# Swapping residues in a minibinder against ribosomal protein uS8

The target was small ribosomal subunit protein uS8 from the Parcubacteria group.

Target sequence: MDPVSDMFIRIKNAQRAGHQRVQIPYSRLKHEIAKVLERHGFLDQIERRGKRVRKVLEVGLKGGKDAPAVHDIAFISKPSRRLYSSWRELRAHGRRGIVVVSTPKGVMSGAEARAAKVGGELIAEVW

Starting binder sequence: MKILKLIILKIKSIIVQDKIRYLPENPDWDEDEGDEEFKRERIELFSKLFKLNEQIEELEKEL

Predicted structure:
């Protein structure tokens, strides 16, 4: 399974189950994605735990079962088909919430990428 | 030949795309270590990708 897809599935499942925290196998990309979601109010309390190859990323979920902060996540890029967009075209994505974009300047939301005038790979839409 | 050149460029683009996606999965690029090298490599890979995509677009217009 694609590691980013696994991260999002774990978040969705934990949110639906009403869990307050979820653990995800650590990677730098996942950490950058989690920071974007935290900045936009979808996650909180991001913590790295463990050492080197057994690091995990632990994140807090908000709103519980009844008022979840993360309603759903729709994948945009897949391993077999990566989608890239210029910063001008990013306005067409994330209308329900945000779009997560991987750019030369880091992982950020579509709004942040537009402000920085950088394009990149469209990872997912989160709302 | 333009068609062969286009195929080669698309293959190179896919290789660079994979490198970009898996760069942060390398444990040697942990956020605690090698942060500036990681950022520099990411910029270089995206630069290669954008150049390849520009070349691909240019050739496709001529076909």
């Amino acid at each position: 399974m694609d590691p980013v897809s696994d991260m999002f599935i774990r978040i969705k499942n934990a949110q639906r189950a009403g869990h307050q925290r979820v653990q995800i196998p650590y990677s730098r990309l996942k950490h950058e994605i989690a920071k974007v979601l935290e900045r936009h109010g979808f996650l909180d309390q991001i913590e790295r735990r463990g050492k080197r190859v057994r690091k995990v990323l632990e994140v807090g979920l908000k709103g519980g079962k009844d008022a979840p902060a993360v309603h759903d996540i729709a994948f945009i890029s897949k391993p077999s088909r990566r989608l890239y967009s210029s910063w001008r075209e990013l306005r067409a994505h994330g209308r329900r919430g945000i779009v997560v974009v991987s750019t030369p300047k880091g992982v950020m939301s579509g709004a942040e990428a537009r402000a920085a005038k950088v394009g990149g790979e469209l990872i997912a839409e989160v709302w | 030949m333009k068609i062969l050149k286009l195929i080669i460029l698309k293959i190179k683009s896919i290789i660079v795309q994979d490198k970009i996606r898996y760069l942060p999965e390398n444990p040697d690029w942990d956020e605690d270590e090698g942060d500036e090298e990681f950022k520099r490599e990411r910029i270089e890979l995206f630069s290669k990708l954008f150049k390849l995509n520009e070349q691909i677009e240019e050739l496709e217009k001529e076909l």

All structures and effects described here were computed, and none was measured in an experiment.

## Round 1: lysine 39 to arginine and phenylalanine 46 to leucine

Together, these two binder swaps were predicted to destabilize the complex severely, so the starting design remained the baseline. Both sat in the binder's second helix, where Lys39 had no steady contact and Phe46 rested against the target's Ser102, Thr103 and Pro104. The variant could not be placed reliably, perhaps because leucine lacks a broad, flat ring, though either swap could have been responsible.

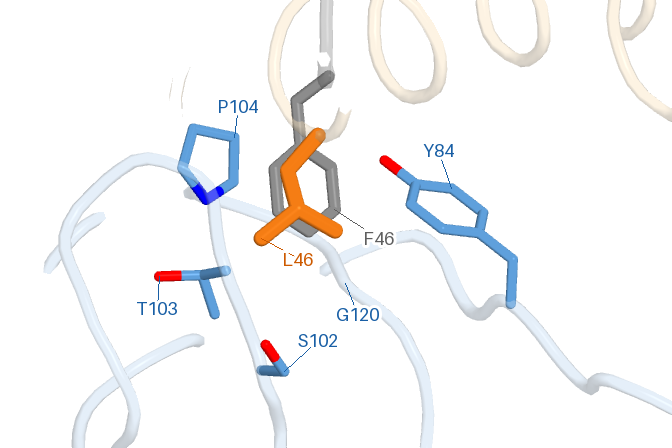
Phenylalanine 46 to leucine near target Tyr84, Ser102, Thr103 and Pro104, with the old side chain gray, the new one orange and target residues blue. The close-ups each come from a single predicted structure, whose polar contacts are dashed; the text goes by what most predictions agree on, which may be fewer bonds.

## Round 2: glutamate 33 to valine

Predicted binding was unchanged, and the swap was not kept. Neither side chain made steady contact from this position in the binder's loop. Elsewhere, binder Glu25 met target Pro3, while binder Arg21 left target Val4.

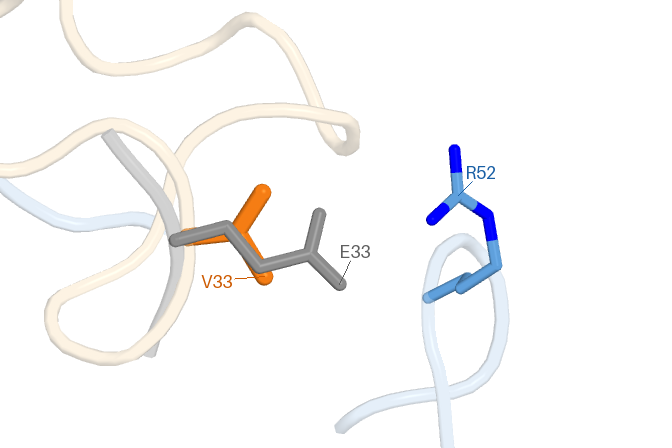
Glutamate 33 to valine, with target Arg52.

## Round 3: aspartate 30 to isoleucine and phenylalanine 46 to serine

By the model, this variant was far less likely to bind, and it was dropped. Asp30, in the binder's loop, had only grazed target Arg28. With no dependable pose to inspect, the likelier culprit seemed to be small, polar serine, which could hardly cover the surface that Phe46 had.

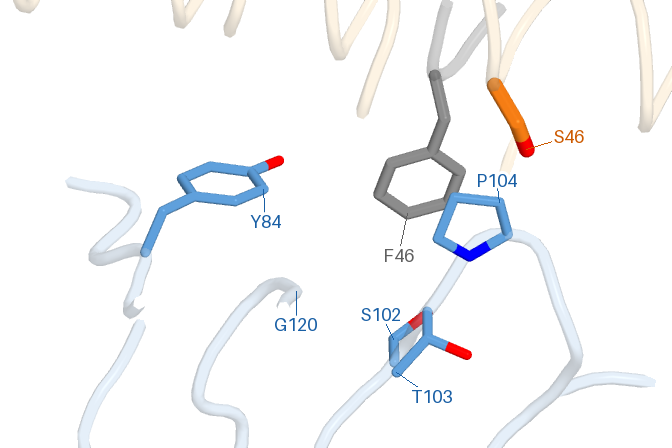
Phenylalanine 46 to serine, with target Tyr84, Ser102, Thr103 and Pro104.

## Round 4: aspartate 30 to tyrosine, arginine 42 to tyrosine and phenylalanine 46 to threonine

The trio was predicted to be harmful and was discarded. It removed both the ring at 46 and the positive charge of Arg42, which had formed a salt bridge from the second helix to target Glu32. The resulting pose was uncertain, and the blame could not be divided.

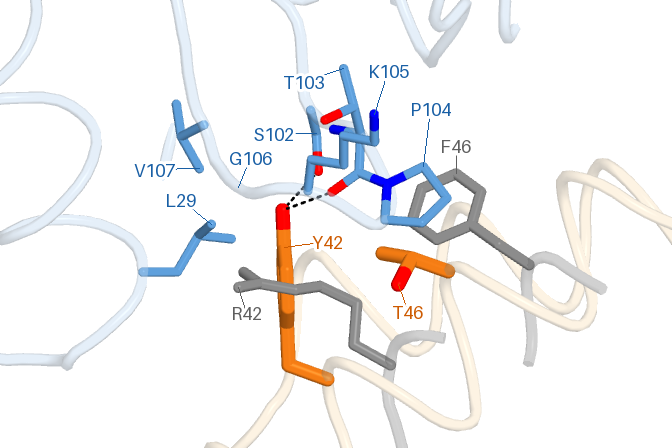
Arginine 42 to tyrosine and phenylalanine 46 to threonine, with target Leu29 and the stretch from Ser102 to Val107.

## Round 5: aspartate 35 to serine

This swap was predicted to be harmless, but the baseline stayed. In the binder's second helix, Asp35 had formed a salt bridge with target Arg28, which serine only brushed. That charge pair was apparently dispensable.

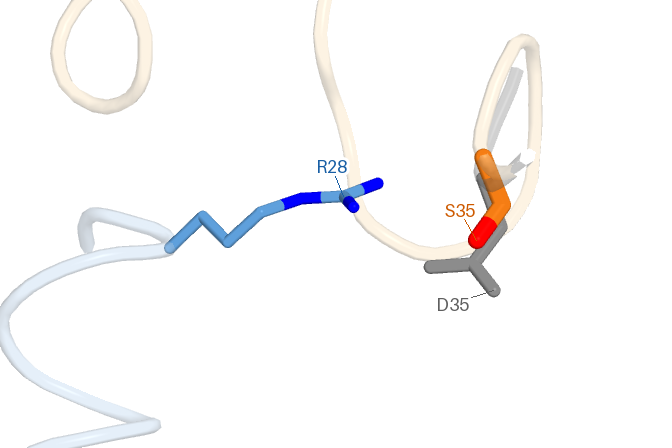
Aspartate 35 to serine, with target Arg28.

## Round 6: aspartate 32 to glutamine

Again predicted binding held level, and the swap was left behind. This binder loop position had no steady partner with or without its charge, although binder Glu25 came to rest against target Ser27.

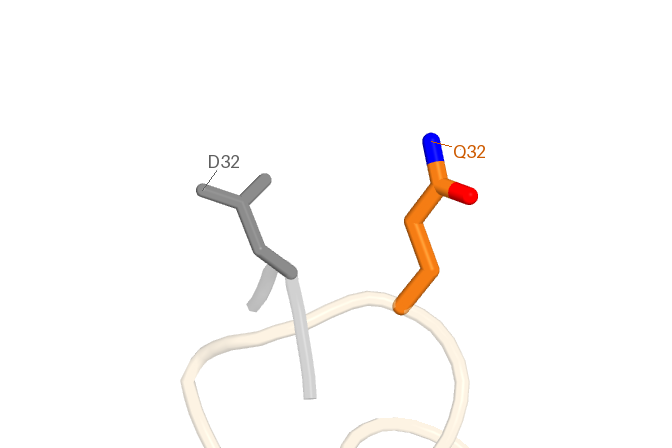
Aspartate 32 to glutamine, with the old binder laid onto the new pose and no target residue close enough to draw.

## Round 7: glutamate 33 to glutamine and phenylalanine 50 to lysine

The pair left the design about as likely to bind, by the model, and was not adopted. Position 33 still had no steady contact. In the second helix, Lys50 gave up the contact Phe50 had made with target Pro104, while binder Glu31 gained packing against target Arg48. The ring at 50 seemed nonessential.

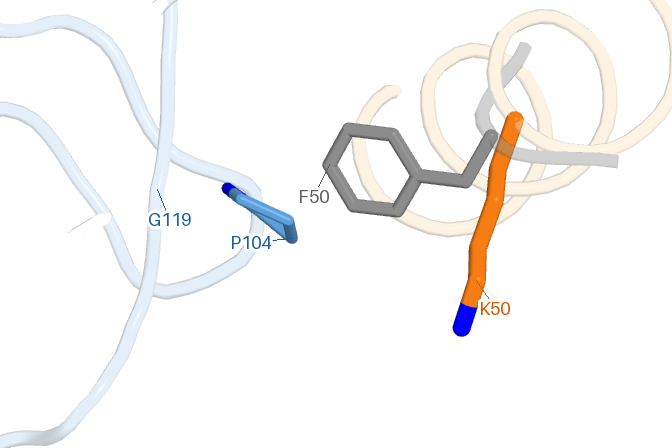
Phenylalanine 50 to lysine, with target Pro104 and Gly119.

## Round 8: asparagine 53 to phenylalanine

This swap was predicted to stabilize the complex, and the variant became the baseline. Asn53, late in the second helix, had lacked a steady partner, whereas phenylalanine lay against Tyr84 on a target strand. A large nonpolar side chain probably helped by covering part of that tyrosine's ring.

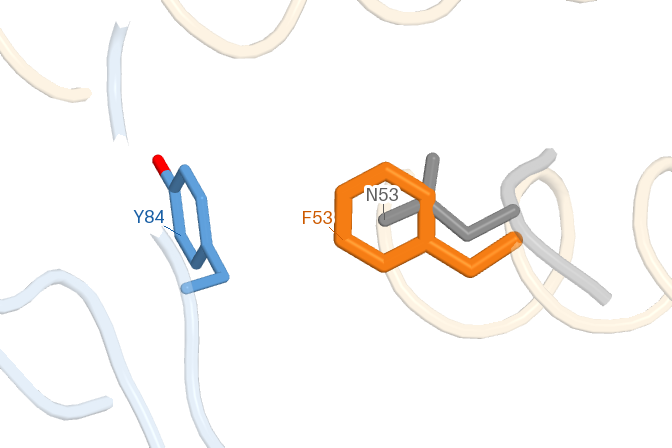
Asparagine 53 to phenylalanine, with target Tyr84.

## Round 9: lysine 39 to alanine

Predicted binding was reduced, so lysine stayed. In the new baseline it had lightly touched target Arg28, and alanine lost that contact. A salt bridge between binder Asp28 and target Arg52 also disappeared. A longer side chain may be useful at 39, but so faint a contact explained little.

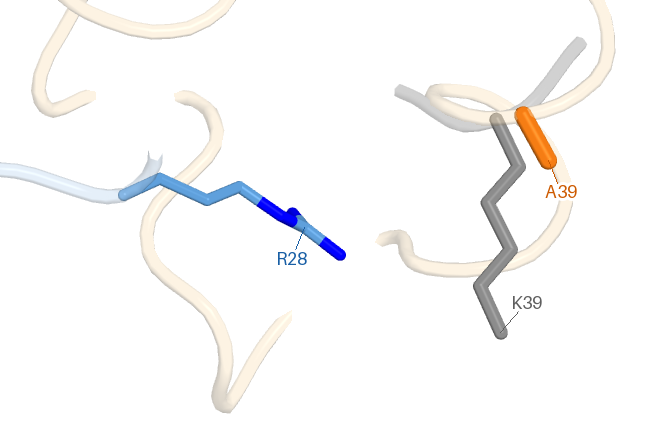
Lysine 39 to alanine, with target Arg28.

## Round 10: arginine 21 to glutamine and glutamate 25 to aspartate

These swaps in the binder's first helix were predicted to be very harmful and were rejected. Arg21 had formed a salt bridge with target Glu121 and leaned on target Arg82 despite their like charges, while Glu25 had hydrogen-bonded to target Ser27. No trustworthy pose emerged. Neutralizing one side chain and shortening the other may have broken both polar links.

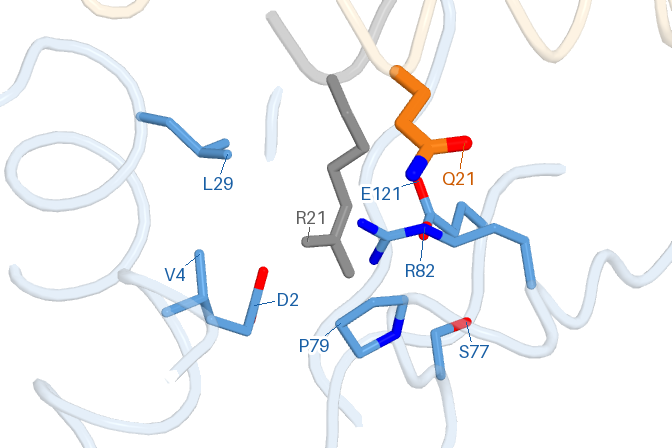
Arginine 21 to glutamine, with target residues including Asp2, Arg82 and Glu121.

## Round 11: phenylalanine 53 to leucine

The model found binding essentially unchanged, and Phe53 was retained. Leucine also sat against target Tyr84, suggesting that nonpolar bulk mattered here more than aromaticity. The bridge from binder Asp28 to target Arg52 vanished again, this time without evident cost, making it a weak explanation for round 9.

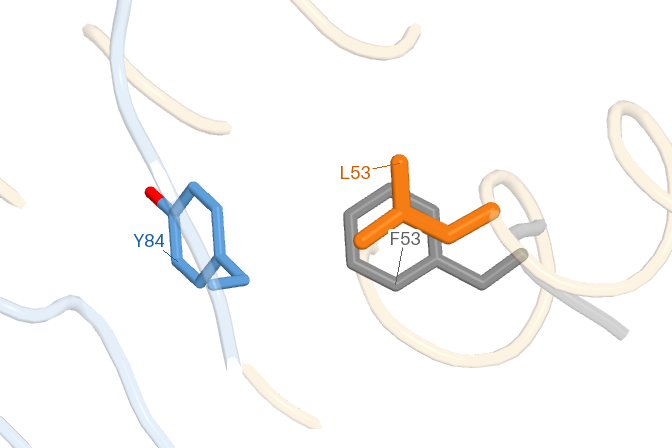
Phenylalanine 53 to leucine, with target Tyr84.

## Round 12: phenylalanine 38 to asparagine, lysine 39 to arginine and isoleucine 43 to valine

Predicted binding was sharply reduced, and none of these second-helix swaps was kept. Phe38 had lain against target Arg28, Lys39 had grazed the same residue, and Ile43 had skimmed target Pro104. Losing a ring that can cover arginine's side chain was a plausible cause, but the variant had no reliable pose and no swap was isolated.

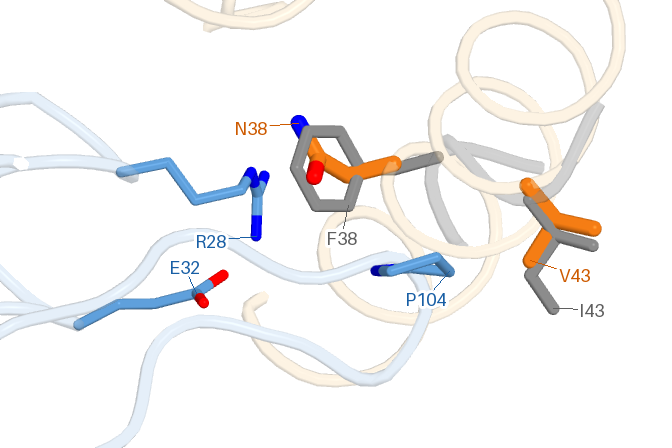
Phenylalanine 38 to asparagine and isoleucine 43 to valine, with target Arg28, Glu32 and Pro104.

## Round 13: glutamate 25 to tyrosine and arginine 42 to lysine

The pair was predicted to destabilize the complex greatly and was set aside. It altered the binder residues that had hydrogen-bonded to target Ser27 and paired with target Glu32, and the model could not settle on a pose. Lysine preserved the positive charge, so either arginine's shape mattered, tyrosine fitted poorly at 25, or both.

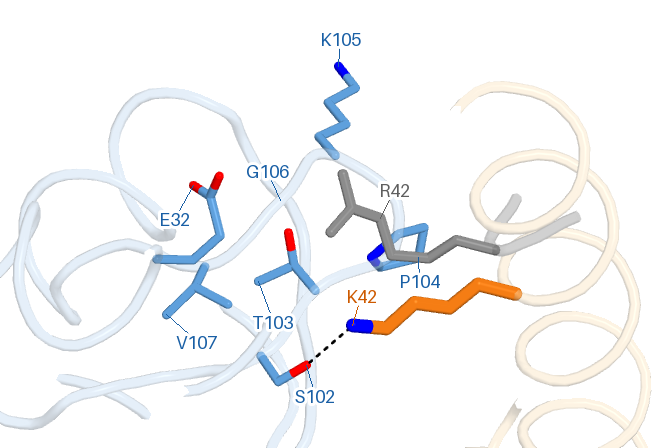
Arginine 42 to lysine, with target Glu32 and the stretch from Ser102 to Val107.

## Round 14: phenylalanine 46 to histidine

This single swap made the design less likely to bind, by the model, and was not kept. Histidine still covered target Ser102, Thr103 and Pro104, even adding a hydrogen bond to Ser102. Binder Gln17 traded its contact with target Tyr84 for hydrogen bonds to target Arg82 and Glu121, and binder Arg21 stopped packing against Arg82. The new bonds did not compensate, perhaps because this patch prefers a larger, less polar ring.

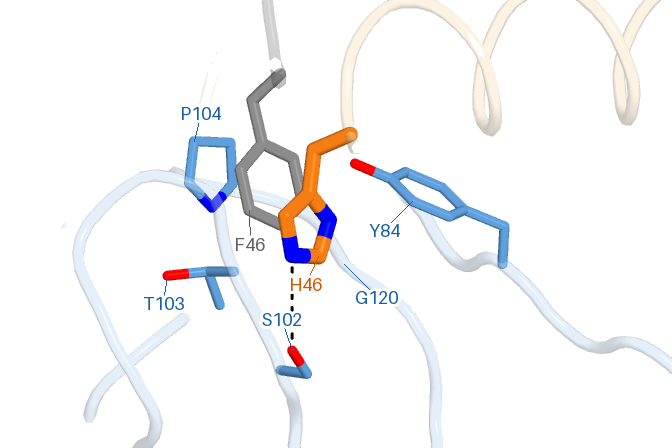
Phenylalanine 46 to histidine, with target Tyr84, Ser102, Thr103 and Pro104.

## Round 15: phenylalanine 46 to asparagine

Predicted binding was drastically reduced, so Phe46 stayed. One swap was enough to leave the binder without a credible pose. Of the replacements tried at 46, only histidine had preserved one, suggesting that a flat ring helped seat the binder against target Ser102, Thr103 and Pro104.

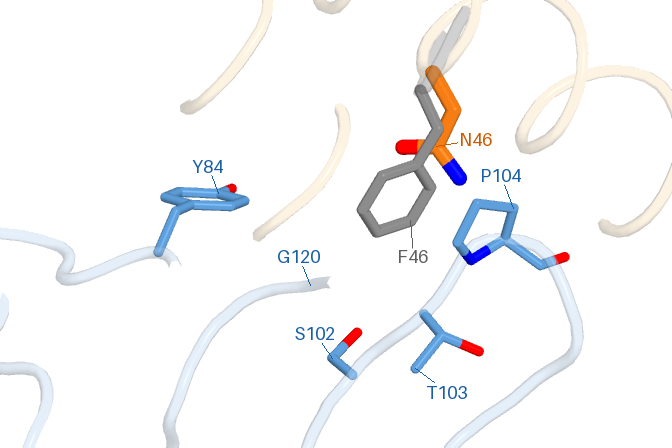
Phenylalanine 46 to asparagine, with the variant laid onto the earlier design's pose beside target Tyr84, Ser102, Thr103 and Pro104.

## Round 16: aspartate 35 to glutamate, leucine 49 to valine and glutamate 54 to arginine

These second-helix swaps were predicted to be helpful, and all three entered the baseline. Glu35 maintained the salt bridge with target Arg28, and position 54 had no steady contact before or after. Val49 only brushed target Tyr84, where leucine had packed, but binder Phe46 now reached that tyrosine. The smaller valine may have made room, though no single swap could be credited.

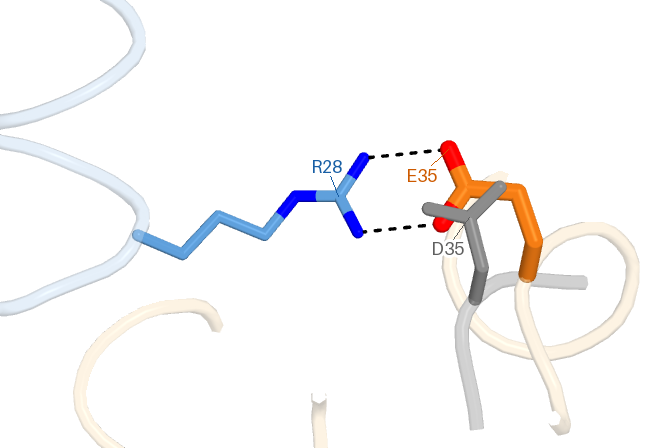
Aspartate 35 to glutamate, with target Arg28.

## Round 17: arginine 21 to lysine and aspartate 30 to serine

By the model, this variant was much less likely to bind, and it was abandoned. Binder Arg21 had been bridging to both target Asp2 and Glu121, while Asp30 only grazed target Arg28, Arg48 and Lys55. No convincing pose remained. Lysine may have been unable to serve two acids as arginine's forked tip did, though the loop swap could also have contributed.

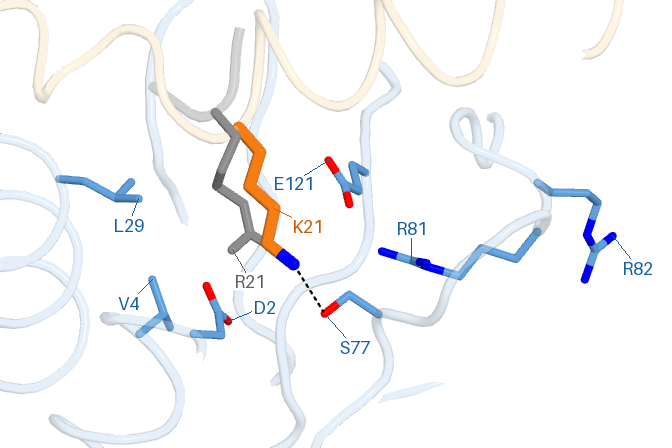
Arginine 21 to lysine, with target residues including Asp2, Arg82 and Glu121.

## Round 18: proline 24 to leucine and lysine 39 to leucine

Predicted binding was greatly improved, and both swaps were carried forward. Pro24, in the first helix, had touched target Arg28 and Leu29 and made a backbone-to-backbone hydrogen bond with Arg28. Leu24 bonded to the backbones of both and packed against only Leu29, which binder Arg21 now also touched. Leu39 grazed target Arg28, where lysine had by then lost steady contact.

Removing rigid proline may have let the backbone settle, and removing lysine may have eased repulsion near Arg28, but the two effects were not separated. The gain came despite binder Glu25 moving near the like-charged target Asp2.

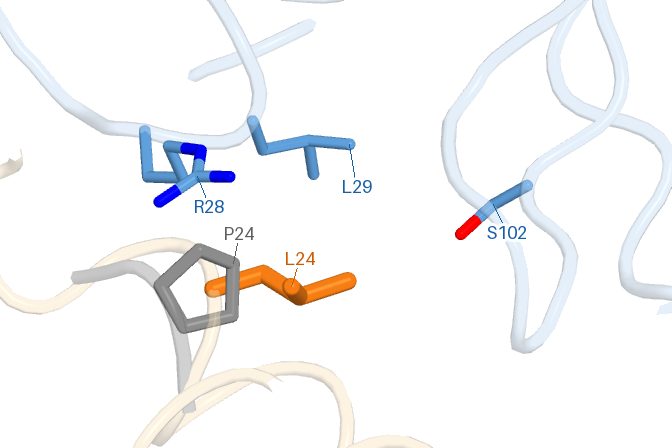
Proline 24 to leucine, with target Arg28, Leu29 and Ser102.

## The final design

The best design combined the swaps from rounds 8, 16 and 18. By the model, it was far more likely to bind than the start, and its interface was predicted with confidence.

Final binder sequence: MKILKLIILKIKSIIVQDKIRYLLENPDWDEDEGEEEFLRERIELFSKVFKLFRQIEELEKEL

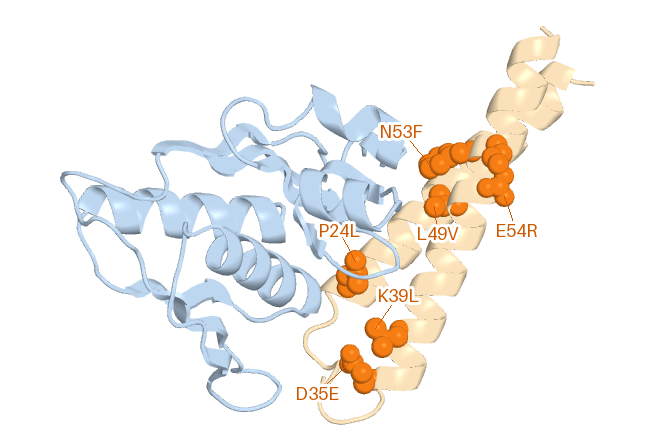
The final complex, with the target pale blue, the binder pale orange and the side chains that differ from the start as orange spheres.

## What uS8 wants from a binder

The predictions favored nonpolar cover for the target's Tyr84 and its Ser102 to Pro104 stretch. The firmest evidence was for phenylalanine at binder position 46, along with phenylalanine or leucine at 53.

Around target Arg28 and Leu29, they favored leucines at binder positions 24 and 39, introduced together, with Phe38 left in place. They also favored keeping binder Arg21 facing target Asp2 and Glu121, binder Arg42 facing target Glu32, and glutamate at 25, although these positions and 38 were only changed in combinations.

Binder positions 32, 33, 35 and 50 tolerated the swaps tried. The things to avoid, by the model, were smaller or more polar residues at 46, alanine at 39, and probably lysine in place of either interface arginine.